Researcher: The target is a bacterial integron gene cassette protein, with this sequence: MARIVGNIGVKNIRFTKDKIYFELKDGREIGAPLDWFPRLKNASPEERENYYLTANGTGVHWESLDEDISIKYLLREQFCLLDATTERLKA

The starting binder is an 80-residue minibinder: GPLTLRDLIDIALNAKSVEEARREAKKLVEGVPEEYQQDVITKTTFLFKAMERGDIQGAMHAIDNLETILELIEEEEAAQ

Folding the sequences together gives this model.
């Protein structure tokens, strides 16, 4: 219960040319296109590394860029087709 | 009563500036465990800024993380 929520927290963030990757405490790695986050995409390497973690790492906040990412919401976006299918079957 | 997601969204919808949103969020978190107070304030002020600029995805991220924070607070209080 509480451990499962805490285990989706971030332990490390890395960038490539066109993607951002979140290494989670539970061993998963989640990637997302930087195009989804224009202020991160257009930021300097120094600005990208100037972040802090919130809510036990379930959120990431870039104060200087006014950007904020929820890990749980990001996971939901990657599975949104499956969630929609499941909700229709439950109806 | 306990702090709710609706209370925080209402601050973001009703504030006229980020400074007002921060001030109102600070009032609401006085009963929140100290380890979460700044997180709530940060996310609520970000939600205001996201809404002001029409950043729908940013707003959804902030709302979801606020929901997670409130769940963590609720779990901590239940464990007391």
């Amino acid at each position: 219960m509480a451990r499962i929520v805490g285990n989706i927290g971030v332990k490390n963030i890395r960038f490539t040319k066109d993607k951002i990757y979140f290494e989670l405490k539970d061993g998963r790695e989640i990637g997302a296109p930087l195009d989804w986050f224009p202020r991160l995409k257009n930021a300097s390497p120094e600005e990208r590394e100037n972040y802090y973690l919130t809510a036990n790492g379930t959120g990431v906040h870039w104060e200087s860029l006014d950007e904020d990412i929820s890990i749980k919401y990001l996971l939901r976006e990657q599975f949104c087709l499956l969630d929609a299918t499941t909700e229709r079957l439950k109806a | 009563g306990p702090l709710t997601l609706r209370d925080l969204i209402d601050i973001a919808l009703n504030a006229k500036s980020v400074e007002e949103a921060r001030r109102e969020a600070k009032k609401l978190v006085e009963g929140v465990p100290e380890e979460y107070q700044q997180d709530v304030i940060t996310k609520t002020t970000f939600l205001f800024k996201a809404m002001e600029r029409g950043d729908i995805q940013g707003a959804m991220h902030a709302i979801d993380n606020l929901e997670t924070i409130l769940e963590l607070i609720e779990e901590e209080e239940a464990a007391q």

None of these binders has been made or tested, so all structures and binding effects are predictions.

What does I69T do, in the binder's fourth helix?

Modeller: Predicted affinity is much lower. Binder Ile69 packs against target Ala55, and the smaller, polar threonine may suit that methyl group less well. The candidate has no reliable pose to check this against, and the starting design remains the current lead.

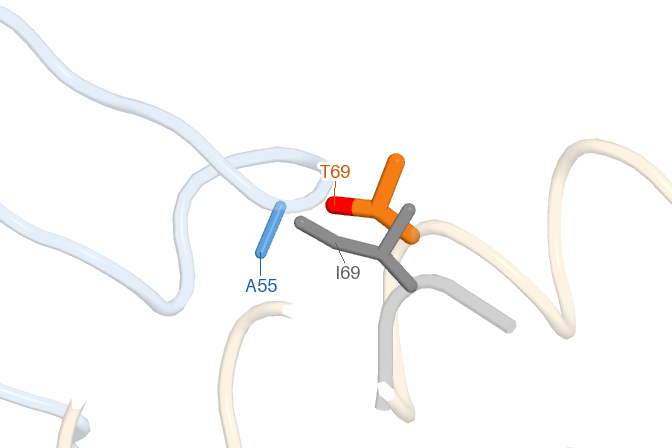
I69T beside target Ala55, with the old side chain gray, the new one orange and target residues blue. In every panel, a dashed line is a polar contact in that particular model; some don't hold up in repeat predictions, and the text doesn't count them.

Researcher: What about M60I+E75F, in the same helix?

Modeller: The pair lowers predicted affinity and is dropped. In the current lead, Met60 rests against target Tyr73 and Glu75 against target Ala2. The new pose is too uncertain to show what replaces those contacts, and neither substitution can be singled out.

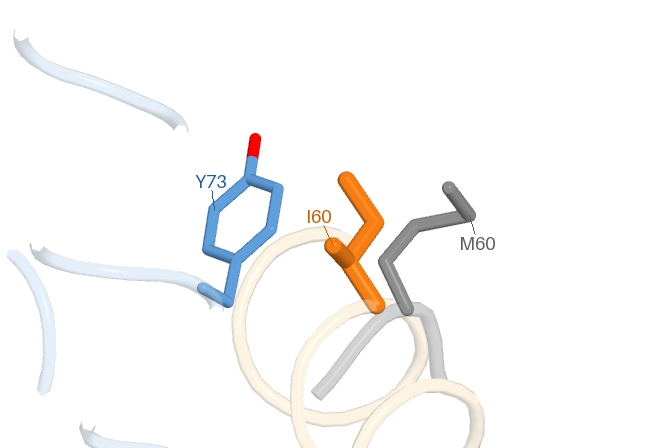
M60I with target Tyr73.

Researcher: And Q38K, in the third helix?

Modeller: Predicted affinity is higher, making this the current lead. Gln38 has no lasting contact with the target, whereas Lys38 packs against target Tyr52. Lysine's long hydrocarbon stem can lie along an aromatic ring, which probably explains the gain.

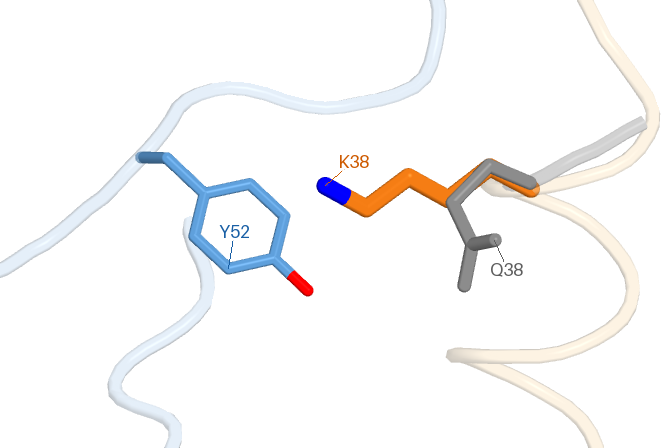
Q38K with target Tyr52.

Researcher: With Lys38 in place, how does D64S fare?

Modeller: It has lower predicted affinity, so Asp64 stays. This fourth-helix aspartate hydrogen-bonds to target Ser70 and the Tyr73 backbone, packs against Lys72 and Tyr73, and forms a salt bridge with Arg76. Serine keeps only the Ser70 bond, suggesting that this basic patch favors the carboxylate's charge and reach.

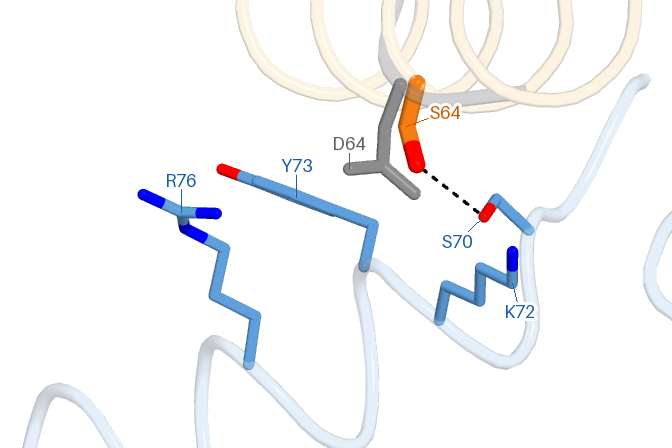
D64S with target Ser70, Lys72, Tyr73 and Arg76.

Researcher: What does I69T do on the current lead?

Modeller: Predicted affinity falls, and it is not kept. Thr69 only grazes target Ala55, where isoleucine packs. Binder Asn65 gains hydrogen bonds to target Asp68 and the target Ile69 backbone, but binder Thr42 loses its bond to Tyr52 and binder Arg53 its salt bridge with Asp66. The cost may therefore extend beyond the substituted site.

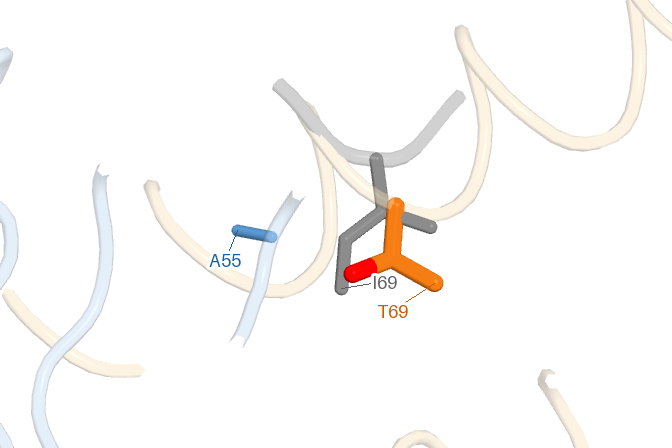
I69T with target Ala55.

Researcher: Suppose they come as a pair, P2N+I69T?

Modeller: Predicted affinity is much lower, and both are discarded. Thr69 again makes only faint contact with target Ala55. Position 2, in the binder's opening loop, has no steady target contact as proline or asparagine. The larger drop than with I69T alone suggests that P2N adds a cost, though not through any direct contact.

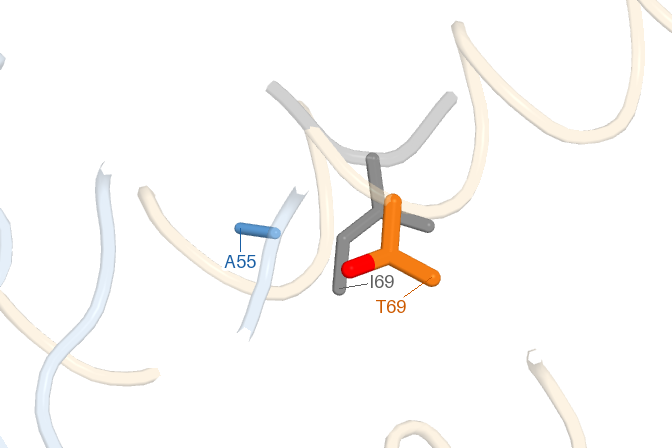
I69T, from the P2N+I69T candidate, with target Ala55.

Researcher: How about L28K, in the second helix?

Modeller: There is a large fall in predicted affinity, so Leu28 stays. Neither side chain engages the target, yet binder Thr42 loses its hydrogen bond to target Tyr52, and binder Asn65 trades Thr54 and Thr58 for Asp68. A charge in place of leucine might disturb the packing between the binder's helices.

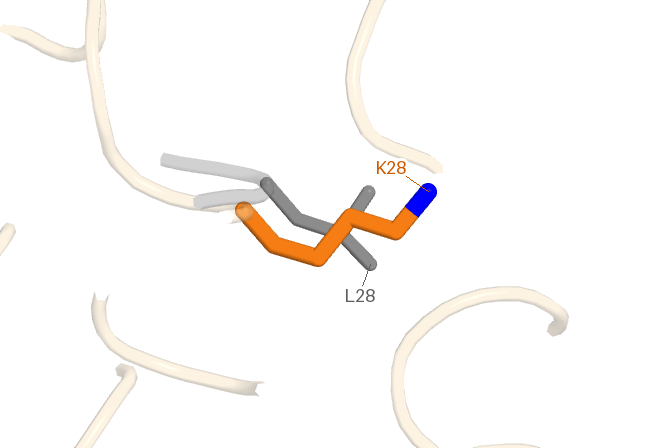
L28K, with no target residue close enough to draw.

Researcher: What happens with M51I+E52Q, in the third helix?

Modeller: Predicted affinity is lower, and the current lead stands. Neither position holds a contact with the target before or after, and binder His61 gains packing against target Ser70. The contacts do not explain this result.

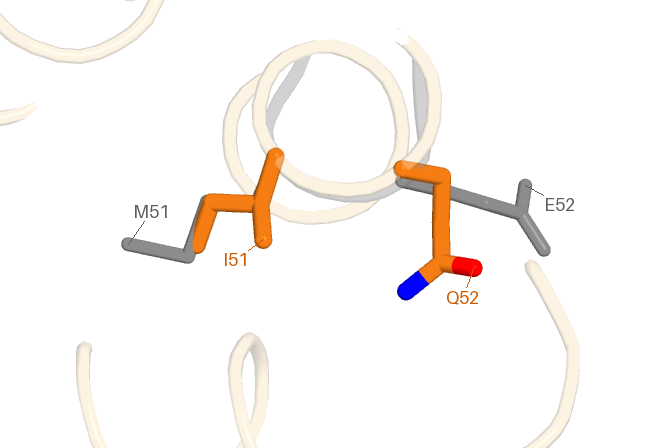
M51I+E52Q, with no target residue near enough to show.

Researcher: And Q57L, in the fourth helix?

Modeller: This lowers predicted affinity and is set aside. Gln57 hydrogen-bonds to target Tyr73; leucine cannot, and packs against target Trp36 instead. Binder Thr42 and Asn65 also lose hydrogen bonds, although Asn65 gains another partner. The new hydrophobic contact apparently does not repay the polar ones given up.

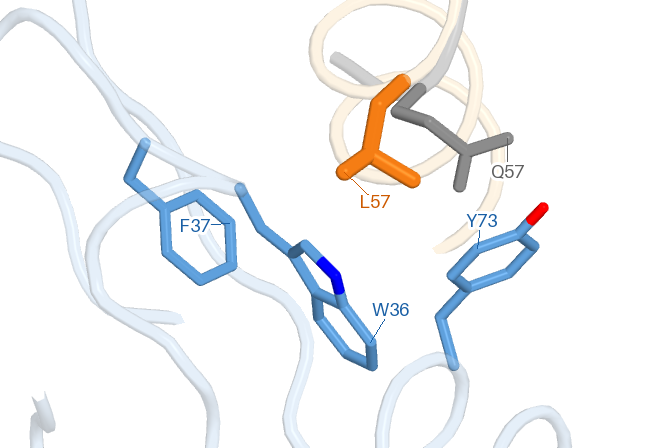
Q57L with target Trp36, Phe37 and Tyr73.

Researcher: What does R6E+Q57L give?

Modeller: Much lower predicted affinity, so neither is retained. Leu57 makes the same exchange of target Tyr73 for Trp36. Position 6, in the first helix, has no steady target contact with either charge. Since Q57L alone costs less, the charge reversal probably contributes, perhaps through the binder's own stability or overall electrostatics.

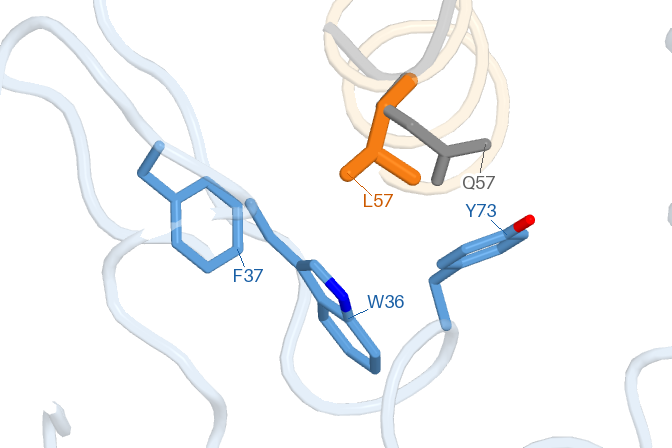
Q57L with target Trp36, Phe37 and Tyr73, with the old binder overlaid on the new pose.

Researcher: How does T68V compare?

Modeller: Its predicted affinity is lower, and Thr68 stays. This fourth-helix threonine packs against target Thr58, while valine packs against both Thr58 and Lys72. The two are similar in shape, so the hydroxyl may matter beside these polar neighbors, though no lost contact confirms that.

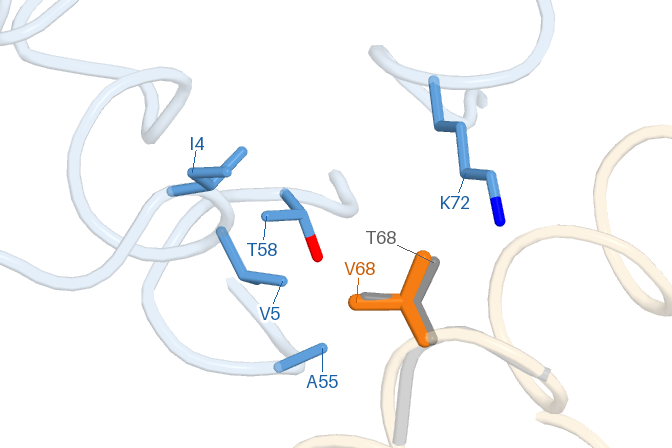
T68V with target Ile4, Val5, Ala55, Thr58 and Lys72.

Researcher: What about K43H+I69T?

Modeller: Predicted affinity is much higher, and this becomes the current lead, carrying both substitutions along with Q38K. Lys43, in the third helix, hydrogen-bonds to target Thr54, packs against Thr54 and Asp68, and forms a salt bridge with Asp68. His43 keeps the Thr54 contacts and hydrogen-bonds to Asp68. Thr69 still only brushes target Ala55, while binder Asn65 shifts its bonds from Thr54 and Thr58 to Asp68 and the target Ile69 backbone.

Because I69T alone lowers predicted affinity on the same background, the gain points to histidine, whose compact ring may fit between Thr54 and Asp68 better than a flexible lysine. No candidate has K43H without a change at 69, so the two could be cooperating.

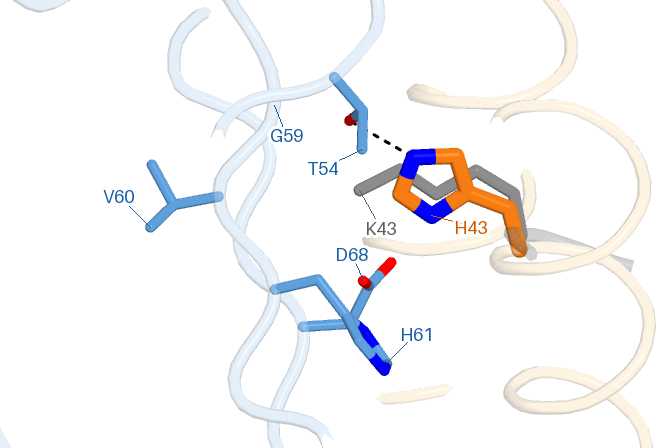
K43H with target Thr54, Gly59, Val60, His61 and Asp68.

Researcher: From there, what does R53A+E75K do?

Modeller: Predicted affinity is about the same, and the current lead is kept. Arg53, in the third helix, has a salt bridge and a backbone hydrogen bond with target Asp66, but sits near the like-charged target Arg39. Glu75 now pairs with target Arg3. Neither replacement keeps a target contact. Relief from repulsion might offset the lost attractions, but the pair leaves that unresolved.

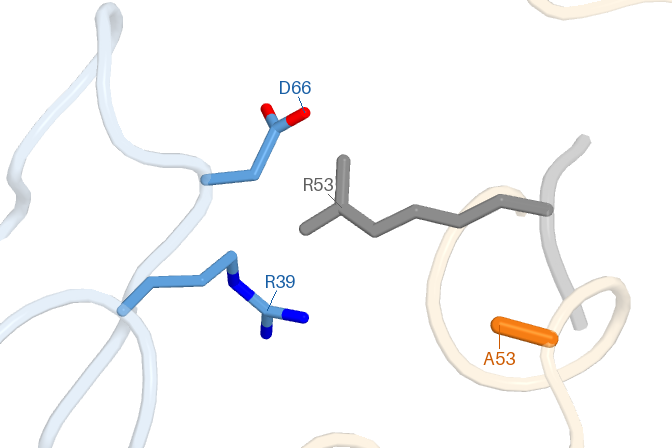
R53A with target Arg39 and Asp66.

Researcher: And D39E+R53S, both in the third helix?

Modeller: Predicted affinity drops sharply, so both are dropped. Like Asp39, Glu39 packs against target Thr54 and hydrogen-bonds to the Ala55 backbone, while Ser53 lets go of Asp66. Packing is also lost between binder Thr42 and target Tyr52, binder Phe46 and target His61, and binder Asp64 and target Lys72. The longer glutamate might nudge the helix, but neither substitution is isolated.

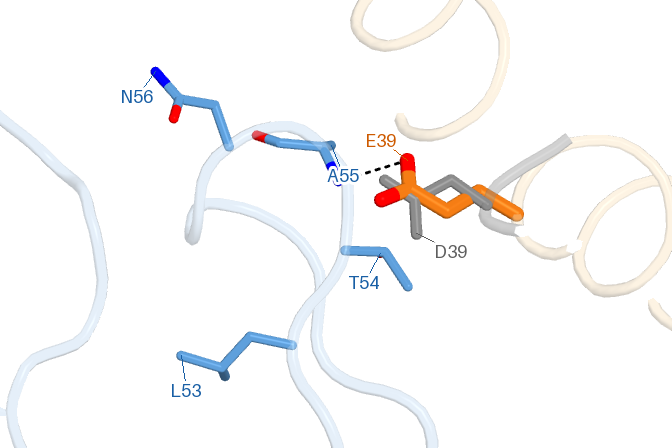
D39E with target Leu53, Thr54, Ala55 and Asn56.

Researcher: What does T69L do?

Modeller: It leaves predicted affinity essentially unchanged, and Thr69 stays. Leucine restores packing against target Ala55 without an evident benefit. With His43 present, that contact seems to matter little, so the earlier I69T results do not establish a general need for a hydrophobic residue here.

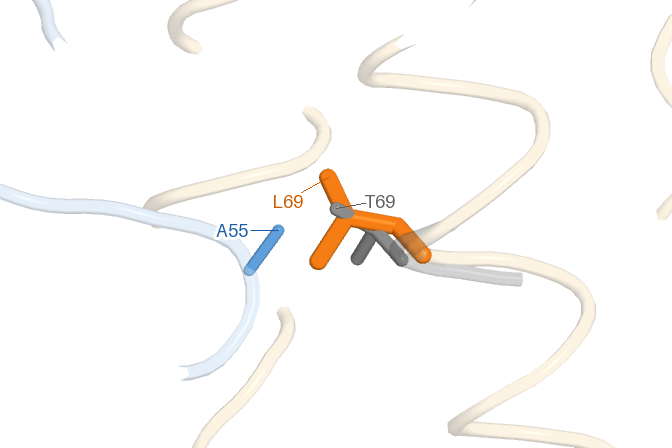
T69L with target Ala55.

Researcher: How does R22Q+F46Y fare?

Modeller: Lower predicted affinity rules out carrying it forward. Arg22, in the second helix, loses a marginal contact with target Glu63. Tyr46, in the third, keeps phenylalanine's packing against target His61, Asp66, Glu67 and Asp68 and adds a hydrogen bond to Arg39. However, binder Arg53 loses its salt bridge with Asp66. Either substitution could be responsible.

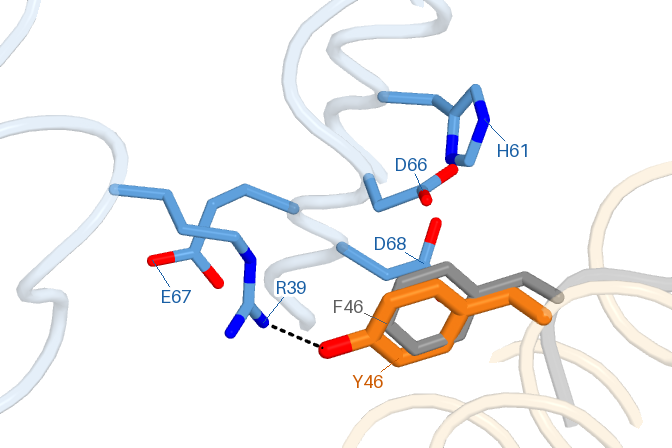
F46Y with target Arg39, His61, Asp66, Glu67 and Asp68.

Researcher: And R53L by itself?

Modeller: Predicted affinity goes down, so Arg53 remains. Leucine gives up the bonds to target Asp66 and hardly reaches target Arg39. Alanine also loses those bonds in a candidate with no net change, so their loss may not be the whole reason. A bulky hydrophobic group may be poorly suited to these charged surroundings.

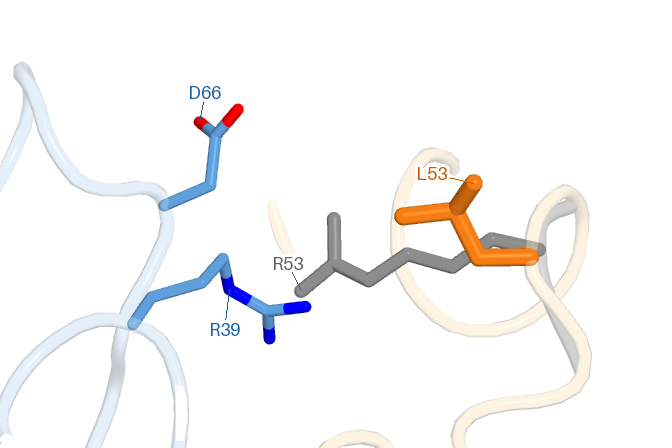
R53L with target Arg39 and Asp66.

Researcher: What about E71P+L72K, in the fourth helix?

Modeller: Predicted affinity is far lower, and the current lead holds. Pro71 loses glutamate's salt bridge with target Lys72. Binder Leu72 packs against target Ala55 and Asn56, whereas its replacement only skims Asn56. Proline tends to break helices and lysine puts a charge where leucine packed, so both are plausible causes.

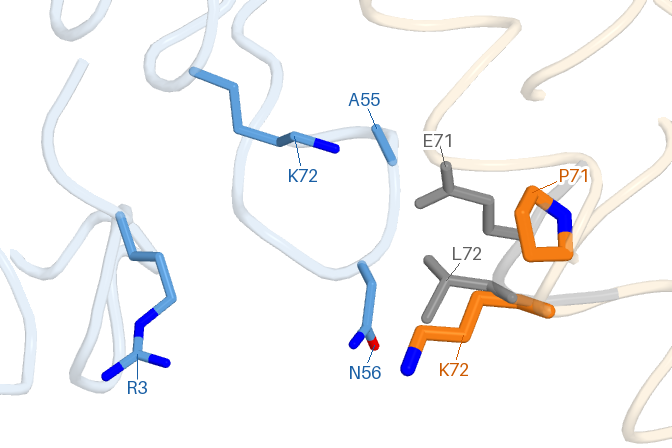
E71P+L72K with target Arg3, Ala55, Asn56 and Lys72.

Researcher: And E71D+E75S?

Modeller: There is little change in predicted affinity, and the pair is not adopted. The shorter side chains lose the salt bridges from binder Glu71 to target Lys72 and from binder Glu75 to target Arg3. Those bridges appear dispensable, which suggests that the previous candidate's drop owes more to proline itself or to L72K.

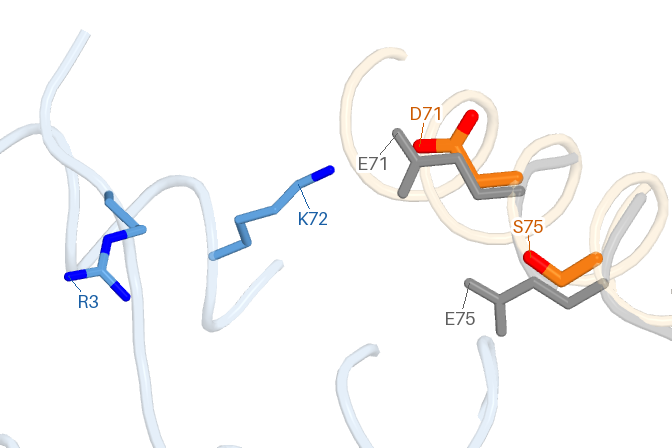
E71D+E75S with target Arg3 and Lys72.

Researcher: Which design is best overall?

Modeller: Q38K+K43H+I69T, with a confidently modelled interface and much higher predicted affinity than the start. Its sequence is: GPLTLRDLIDIALNAKSVEEARREAKKLVEGVPEEYQKDVITHTTFLFKAMERGDIQGAMHAIDNLETTLELIEEEEAAQ

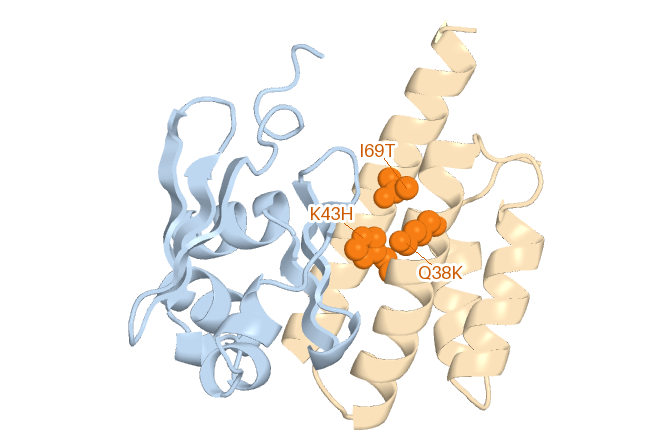
The final complex, with the target pale blue, the binder pale orange and the side chains that differ from the start as orange spheres.

Researcher: What does this target want from a binder?

Modeller: The predictions favor an interface carried by the third and fourth helices. On the third, they favor lysine at 38 against target Tyr52 and histidine at 43 bonding to target Thr54 and Asp68. Binder Asp39, Thr42 and Phe46 complete that face, with the phenylalanine ring against target His61 and Asp66 through Asp68, though none is varied alone. At 53, arginine is preferred to leucine.

On the fourth helix, they favor glutamine at 57 bonding to target Tyr73, aspartate at 64 engaging target Ser70 and Arg76, and threonine over valine at 68. Binder Met60, His61, Asn65 and Leu72 also contact the target, but their individual contributions are unknown. Position 69 accepts threonine or leucine alongside His43, and the salt bridges from 71 and 75 seem optional.

The predictions argue against trading polar side chains for hydrophobic ones at 53, 57 or 68, or removing the carboxylate at 64. Proline at 71 together with lysine at 72 is also disfavored. Positions away from the target need care too, since substitutions at binder Leu28, and probably Pro2 and Arg6, lower predicted affinity without any direct contact.